The target is an endonuclease domain-containing protein from Cytophagales, and the sequence shown may be just one domain of it. The binding site combines an exposed hydrophobic patch with a rim rich in positive charge.

Target sequence: MKELRRELRREQTEAEATLWSLLRDRQLDGVKFRRQHGFGRFIVDFYCPTSRLVIELDGSVHNSPEAKLADAERECALCDLGLSIMRFSNDEVMCSIDRVLEKIRENLT

Starting design, a 67-residue minibinder: GDDDDDEADSLEDLIDEITIMFQMAIYEFKRYVRRNPNSRDAREVFRRIMREVIKEAIKKIIAFFAA

Folding the sequences together gives this model.
Amino acid sequence: MKELRRELRREQTEAEATLWSLLRDRQLDGVKFRRQHGFGRFIVDFYCPTSRLVIELDGSVHNSPEAKLADAERECALCDLGLSIMRFSNDEVMCSIDRVLEKIRENLT
Amino acid sequence: GDDDDDEADSLEDLIDEITIMFQMAIYEFKRYVRRNPNSRDAREVFRRIMREVIKEAIKKIIAFFAA
């Protein structure tokens, strides 16, 4: 269990770095993203303020029933605040980055 | 510089972020109460959550006007 969790964290970190290298410096349509952005104690992987868009990269560490329920409740709370949420798997980022970027671009306005 | 990833770009963005921070803090407290309906520490949990959010909001405000 600990070994699997360490591997999943490494894969999530690699995918986060890959996506950030393409979002930083307003590379995607001139919009600013923030990495590891905090809303107080609540941290999201990426956030675009002008589009009110949250991007989260899924790790399999959230496969427990309690983690899935907590994710659903958090997602509902963010949507109630007017935030749009996109989720991508690590495999999508690492293997299909152009498609990930195109989907993000479609949600920037 | 151009890589300043955590600063708000405008006062309106700053206000929006702070508003979201407090709304998420309220959500966290509501969730605690829902899961612990007979809790006798709800007041202390609320104080802890709000203290943290206020501290983080002050940091963001200071950073915005220092830039």
């Amino acid at each position: 269990m600990k070994e699997l969790r360490r591997e999943l964290r490494r894969e999530q970190t690699e995918a986060e770095a890959t996506l950030w290298s393409l979002l930083r410096d307003r590379q995607l349509d001139g919009v600013k993203f923030r990495r590891q952005h905090g809303f107080g104690r609540f941290i999201v992987d990426f956030y675009c303020p002008t589009s009110r868009l949250v991007i989260e990269l899924d790790g399999s560490v959230h496969n427990s029933p309690e983690a899935k329920l907590a994710d659903a409740e958090r997602e509902c709370a963010l949507c109630d605040l007017g935030l749009s949420i996109m989720r991508f798997s690590n495999d999508e980022v690492m293997c299909s980055i152009d498609r990930v970027l195109e989907k993000i671009r479609e949600n920037l306005t | 510089g151009d890589d300043d990833d955590d600063e708000a770009d405008s006062l309106e963005d700053l206000i929006d972020e702070i508003t979201i921070m407090f709304q998420m803090a309220i959500y966290e407290f509501k969730r605690y109460v829902r899961r612990n309906p007979n809790s006798r520490d709800a007041r202390e949990v609320f104080r802890r959550i709000m203290r943290e959010v206020i501290k983080e909001a002050i940091k963001k405000i200071i950073a915005f006007f220092a830039a």

The target's Phe39, Phe42, Ala77 and Leu81 form the patch, with Arg26, Lys32, Arg34, Arg41 and Arg52 around the site. The binder has an acidic N-terminal loop followed by two helices. Each trial alters the best binder so far, called the template, and is compared with it. All structures and outcomes here are computed, and none has been tested by experiment.

Problem 1. What happens with Glu7Asn in the binder's loop and Asp16Asn, Met24Phe and Tyr27Asn in its first helix?

Solution. These changes are predicted to diminish binding. In the template, Glu7 makes a backbone hydrogen bond to target Arg34, Asp16 pairs with target Arg52, and Met24 and Tyr27 cover the patch and its edge. The variant has no reliable docked position, so the loss cannot be traced to one change.

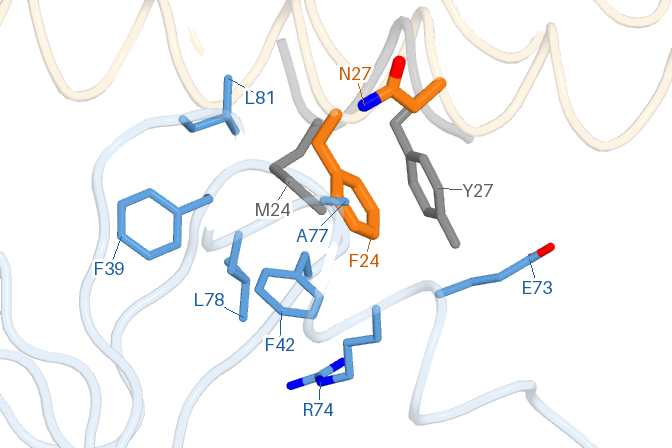
Met24Phe and Tyr27Asn near target Phe42, Ala77 and Leu81, with old side chains in gray, new ones in orange and target residues in blue. In every panel, a dashed line is a polar contact in that particular model; the description keeps to bonds found in a majority of the models.

Problem 2. How do Met24Phe and Glu28Asn, a helical turn apart, affect the design?

Solution. Predicted binding diminishes. Flexible Met24 rests on the target's Phe42, Ala77 and Leu81, while Glu28 forms a salt bridge with its Arg41. A rigid ring may fit less well, and neutral asparagine cannot form that bridge, but the variant's placement is too uncertain to tell which matters.

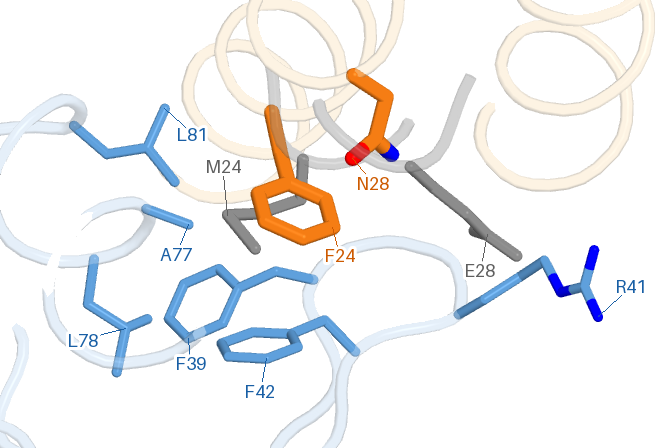
Met24Phe and Glu28Asn beside target Phe39, Arg41 and Phe42.

Problem 3. What follows from Asp9Thr in the loop, Ile20Val and Met21Val in the first helix, and Glu56Phe in the second?

Solution. The set is expected to diminish binding, and no convincing complex forms. Threonine lacks the charge that links Asp9 to target Arg26 and Lys32. The valines shorten two side chains lying against target Phe39, and phenylalanine adds bulk where Glu56 meets target Gly40. Any of these could contribute.

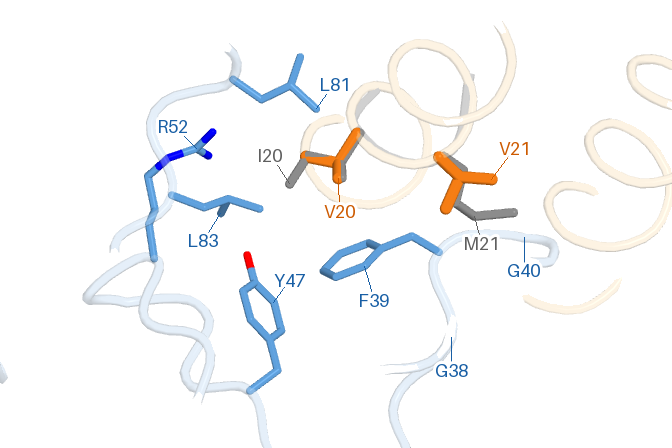
Ile20Val and Met21Val, overlaid on the template's pose, near target Phe39, Gly40 and Leu81.

Problem 4. How does the binder fare with Glu7Gln, Asp13Glu, Ile20Trp and Glu28Gln?

Solution. Binding is again predicted to diminish, with no dependable pose. Tryptophan may be too large for the space Ile20 fills among target Phe39, Leu81 and Leu83. The glutamines remove negative charges, including the partner of target Arg41. Asp13 only grazes target Pro49, so it has little contact to lose.

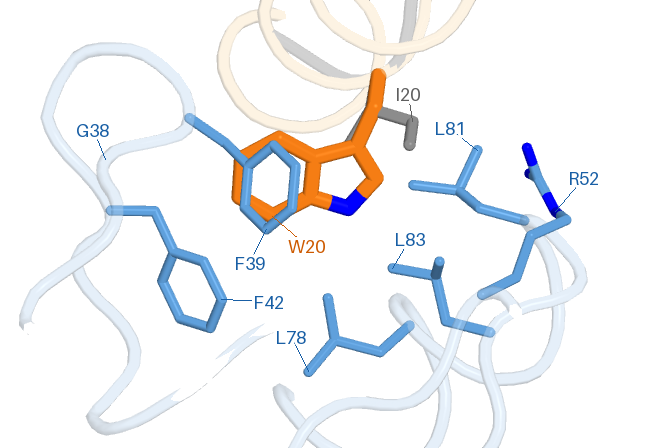
Ile20Trp, overlaid on the template's pose, among target Phe39, Arg52, Leu81 and Leu83.

Problem 5. What do Lys30Arg and Tyr32His do, late in the first helix?

Solution. Predicted binding stays about the same. Neither position keeps steady contact with the target before or after, which probably explains the tolerance. The template is retained.

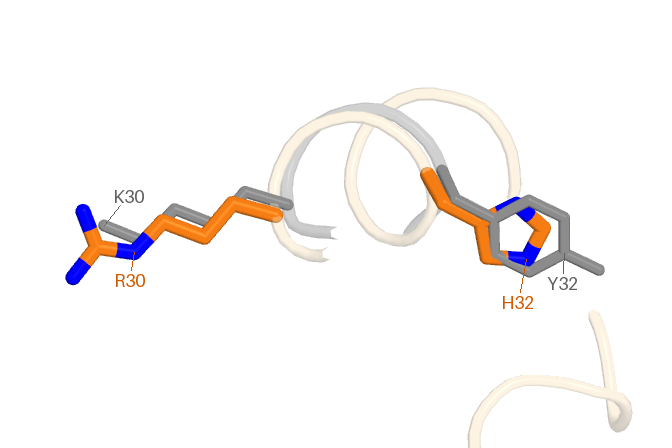
Lys30Arg and Tyr32His, with no target residue near enough to draw.

Problem 6. What comes of Ala8Pro in the loop with Asp16Gln and Ile20Asp in the first helix?

Solution. Together they are predicted to boost binding greatly, and the variant becomes the template. Asp20 still touches target Phe39 and takes over the salt bridge to target Arg52, against which Gln16 now rests. Pro8, like alanine, only brushes target Arg34.

Binder Met21 leaves the target's Phe39 and Gly40 as Met24 reaches them, and Tyr27 trades target Glu73 for Phe42. Position 20 lies where the patch meets a positive charge, which may explain why an acid suits it, though no change is tested alone.

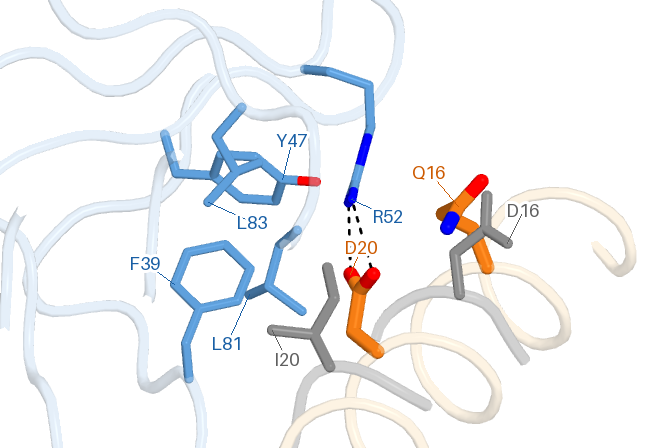
Ile20Asp and Asp16Gln beside target Phe39, Tyr47 and Arg52.

Problem 7. What is the effect of Gln16Glu, Tyr27Phe and Arg31Glu along the first helix?

Solution. A sharp drop in binding is predicted, and the binder finds no settled placement. Glu16 adds an acid where Asp20 already pairs with target Arg52, and Glu31 puts one where Arg31 grazes target Glu73, so repulsion is plausible. Phe27 removes only the hydroxyl from a ring that lies on target Phe42 and Ala77.

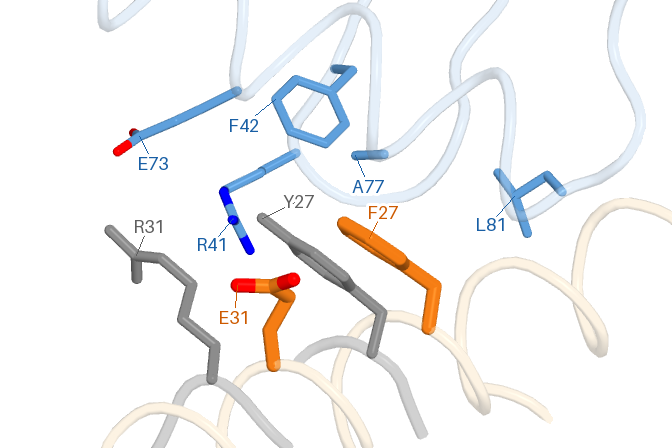
Tyr27Phe and Arg31Glu near target Arg41, Phe42, Glu73 and Ala77.

Problem 8. How do Glu7Met in the loop and Glu17Asp in the first helix play out?

Solution. The pair is predicted to boost binding and enters the template. Asp17 keeps the salt bridge to target Arg34 with a shorter side chain. Met7 touches the target only lightly, giving up a backbone hydrogen bond to its Lys32, and Tyr27 slips off target Phe42. However, binder Asp5 and Asp6 gain backbone hydrogen bonds to target Arg35 and Arg34, respectively, so the benefit may come from a better seated loop.

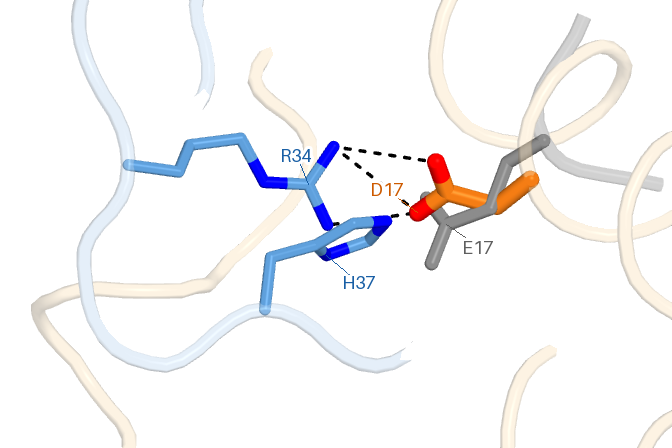
Glu17Asp beside target Arg34 and His37.

Problem 9. What results from Asp9Pro, Asp13Glu and Arg31Gly?

Solution. Modelled binding diminishes. Pro9 forfeits the salt bridges to target Arg26 and Lys32, and Gly31 loses one to target Glu73. Glu13 gains bridges to target Lys32 and Arg34, but the binder shifts, and its Asp5 leaves target Trp20 and Arg35. The new ion pairs apparently do not make up for the disturbance.

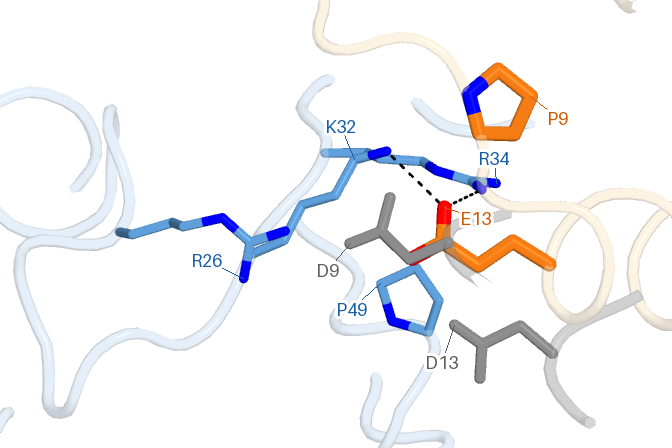
Asp13Glu and Asp9Pro near target Arg26, Lys32, Arg34 and Pro49.

Problem 10. What if Asp2Glu, at the loop's tip, accompanies Met24Phe?

Solution. This combination is predicted to diminish binding. The longer Glu2 reaches target Arg35 for a salt bridge. Phe24 keeps the target's Phe39, Gly40 and Phe42 but misses Ala77 and Leu81, which methionine also covers. Poorer coverage of the patch may outweigh the added bridge.

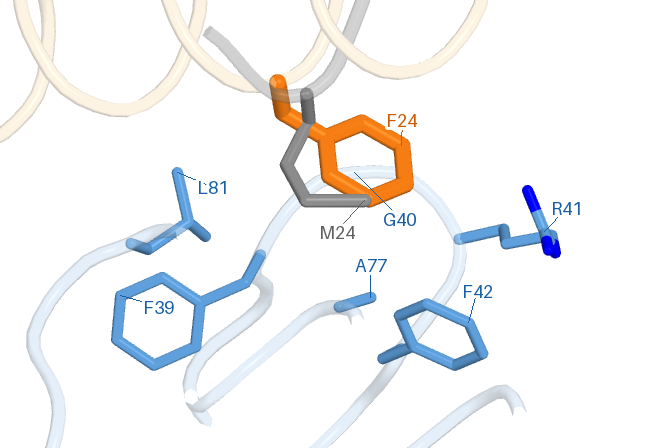
Met24Phe among target Phe39, Gly40, Phe42, Ala77 and Leu81.

Problem 11. How does the design respond to Asp6Glu, Met7Gln and Asp17Asn?

Solution. Binding is expected to diminish greatly, and no trustworthy pose emerges. In the template, Asp6 hydrogen-bonds to target His37, and both Asp6 and Asp17 form salt bridges with target Arg34. Lengthening one acid and neutralizing the other may undo this arrangement. Met7 has only faint contacts to lose.

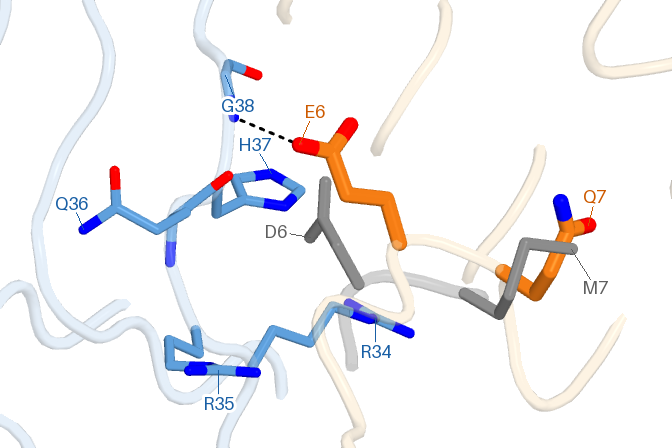
Asp6Glu and Met7Gln near target Arg34, Arg35 and His37.

Problem 12. Where do Asp17Glu and Glu28Lys lead?

Solution. They are predicted to diminish binding severely, leaving the binder's position unresolved. Glu17 restores a residue that pairs with target Arg34 in the starting design. Lys28 is the likelier cause, since it replaces the acidic partner of target Arg41 with a repelling charge.

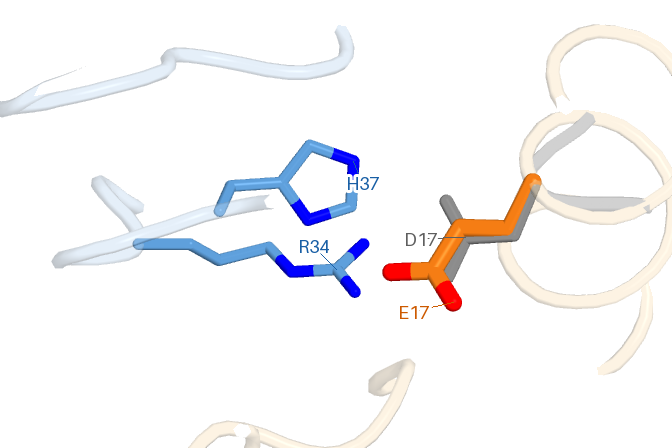
Asp17Glu, overlaid on the template's pose, beside target Arg34 and His37.

Problem 13. What happens with Asp13Val, Ile15Gly and Arg31Gln in the first helix and Val53Ala in the second?

Solution. A boost in binding is predicted, and all four changes join the template. Val13 sits against target Pro49, a nonpolar ring that aspartate only grazes. Gln31 gives up the bridge to target Glu73 but also removes a positive charge near target Arg41. Positions 15 and 53 have no steady target contact either way. Binder Tyr27 regains target Phe42, while Asp5 releases target Arg35. Better packing and less repulsion are plausible reasons, though neither is isolated.

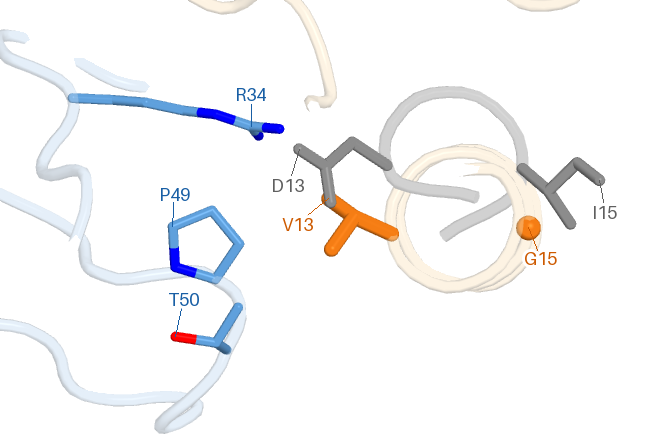
Asp13Val and Ile15Gly, with target Arg34, Pro49 and Thr50.

Problem 14. What do Gln23Lys, Tyr27Phe and Lys30Arg do along the first helix?

Solution. Predicted binding is essentially unchanged, and the template stays. Lys23 lies on target Leu81 as glutamine does. Phe27 keeps target Phe42 and Ala77 and adds Cys76, while Arg30 just reaches target Asp80. These and a little extra packing elsewhere bring no clear benefit.

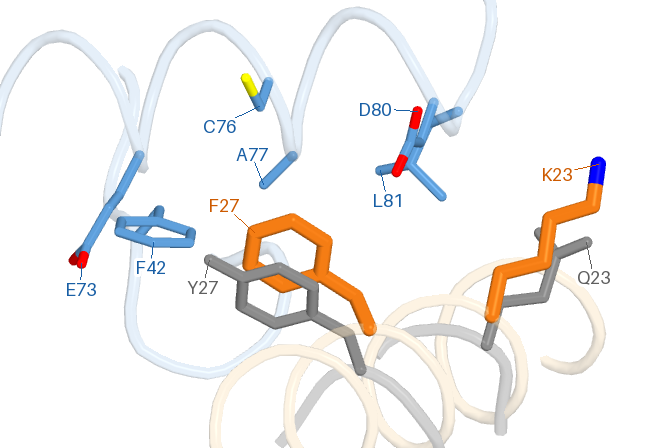
Tyr27Phe and Gln23Lys near target Phe42, Cys76, Ala77 and Leu81.

Problem 15. And what of Tyr27Phe and Lys30Arg on their own?

Solution. Again predicted binding holds level, and the template is kept. Phe27 makes the same contacts, and Arg30 now forms a salt bridge with target Asp80. Comparison with the previous trial suggests that glutamine and lysine serve equally at position 23. The hydroxyl of Tyr27 also appears dispensable.

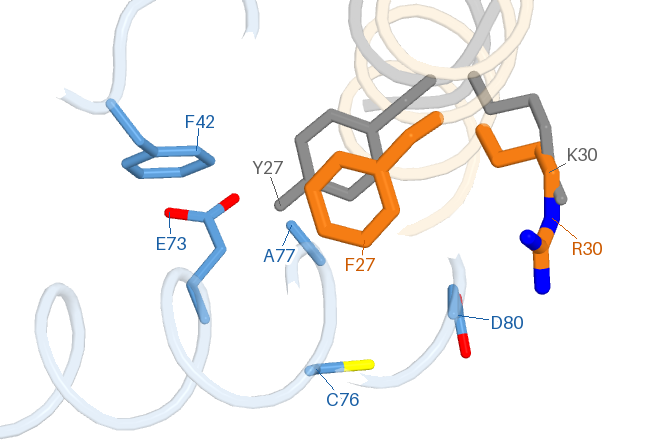
Tyr27Phe and Lys30Arg near target Phe42, Ala77 and Asp80.

Problem 16. How do Asp4Glu, Val13Asp, Gln16Asp and Met24Leu affect the template?

Solution. They are predicted to diminish binding. Positions 4, 13 and 16 lose their respective contacts with target Trp20, Pro49 and Arg52, and branched Leu24 misses target Leu81. The binder shifts, drawing Gln23 and Tyr27 off target Leu81 and Phe42. Its loop gains salt bridges to target Arg34 and Arg35, which seem not to offset the lost packing.

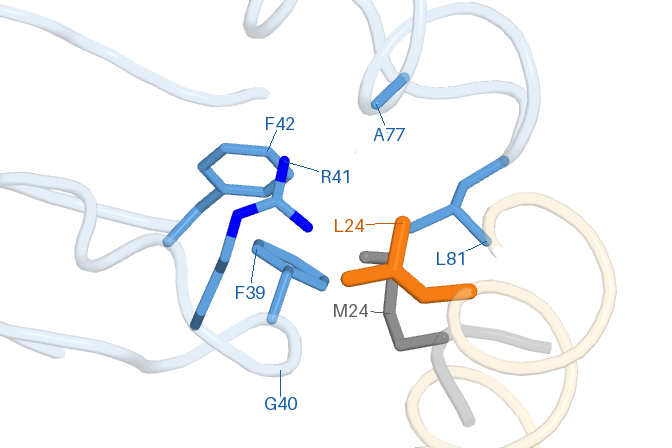
Met24Leu among target Phe39, Gly40, Phe42 and Leu81.

Problem 17. What follows from Asp3Glu, Asp4Leu, Asp6Glu and Pro8Gly, all in the loop?

Solution. Computed binding diminishes steeply. The pose moves, and none of these positions keeps steady contact. Gone are the bridge from Asp3 to target Arg26, the packing of Asp4 on target Trp20, and the hydrogen bonds from Asp6 to target Arg34 and His37. Binder Met7 and Asp9 lose bonds too. Both glutamates preserve charge, so side-chain shape or the added flexibility of glycine may matter.

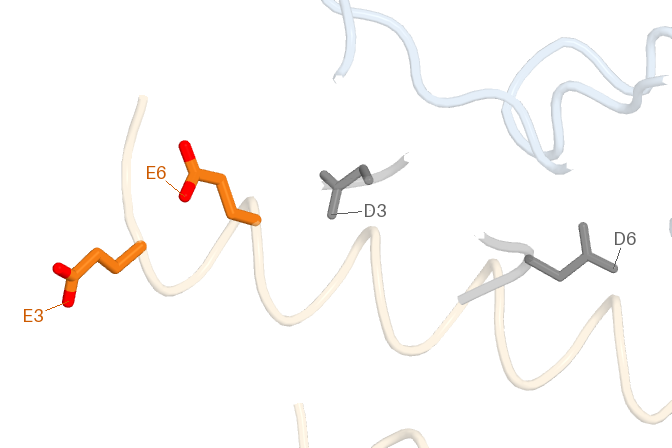
Asp3Glu and Asp6Glu, with the old binder overlaid on the new pose and no target residue close enough to draw.

Problem 18. What is the outcome of Met24Phe with Lys30Arg?

Solution. The pair is predicted to diminish binding greatly. Phe24 touches the same target residues as methionine, and Arg30 has no steady contact. Elsewhere, binder Asp6, Met7 and Gln23 lose links to the target's His37, Lys32 and Leu81, while new ones form with its Tyr47, Pro49 and Thr50. The contacts do not readily explain so large a drop. Since Lys30Arg appears in several neutral trials, Phe24 is the likelier cause.

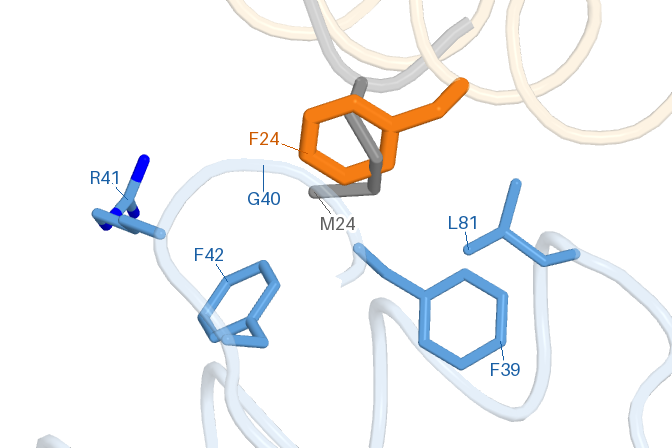
Met24Phe against target Phe39, Gly40, Phe42 and Leu81.

Problem 19. How does the binder fare with Asp4Glu, Asp5Glu and Asp6Phe in the loop and Glu28Ala in the first helix?

Solution. A large loss of binding is predicted. Glu5 replaces position 4 on target Trp20 and gives up the bridge to target Lys32. Phe6 keeps the backbone hydrogen bond to target Arg34 but loses His37, and Ala28 cannot pair with target Arg41. The binder shifts and Met24 leaves target Gly40 and Phe42, suggesting that both ends of the interface suffer.

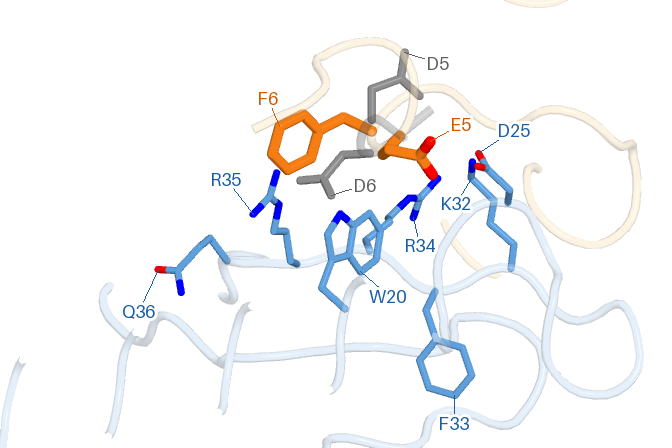
Asp5Glu and Asp6Phe near target Trp20, Lys32 and Arg34.

The best design comes from trial 13. It carries Glu7Met, Ala8Pro, Asp13Val, Ile15Gly, Asp16Gln, Glu17Asp, Ile20Asp, Arg31Gln and Val53Ala. Its interface is modelled with confidence, and it is predicted to bind far better than the starting design.

Final sequence: GDDDDDMPDSLEVLGQDITDMFQMAIYEFKQYVRRNPNSRDAREVFRRIMREAIKEAIKKIIAFFAA

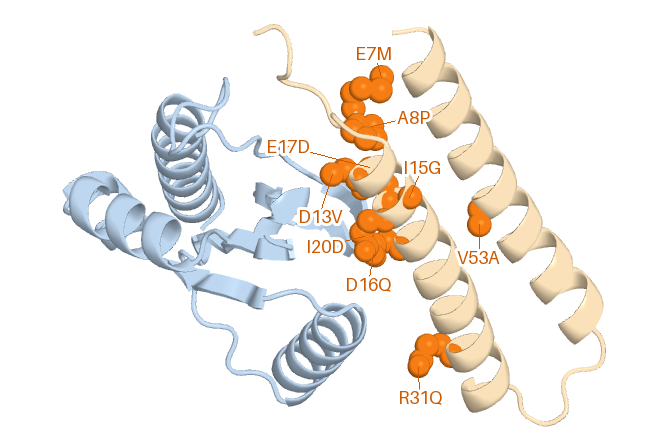
The whole final complex, with the target in pale blue, the binder in pale orange and side chains that differ from the start as orange spheres.

For this target, the predictions favor a helix that lays nonpolar side chains on the patch and places acids against the basic rim. Binder position 24 suits flexible methionine, spanning the target's Phe39, Gly40, Phe42 and Leu81. Position 27 takes an aromatic ring, tyrosine or phenylalanine, against target Phe42 and Ala77. Valine at 13 meets target Pro49, and neutral glutamine at 16 rests on target Arg52. Binder Asp17, Asp20 and Glu28 pair with target Arg34, Arg52 and Arg41, respectively.

In the binder's loop, the predictions favor keeping the aspartates: Asp3 and Asp9 for target Arg26, Asp4 for Trp20, Asp5 for Lys32, and Asp6 for Arg34 and His37. Binder positions 23, 30 and 32 tolerate the substitutions tried.

The predictions argue against phenylalanine or leucine at 24, removing the acid at 17 or 28, replacing Asp6, and restoring an acid at 16 once Asp20 is present. Because the changes come in groups, these preferences are inferences. Extra salt bridges offer no assurance either, since several variants gain one and are still predicted to bind less well.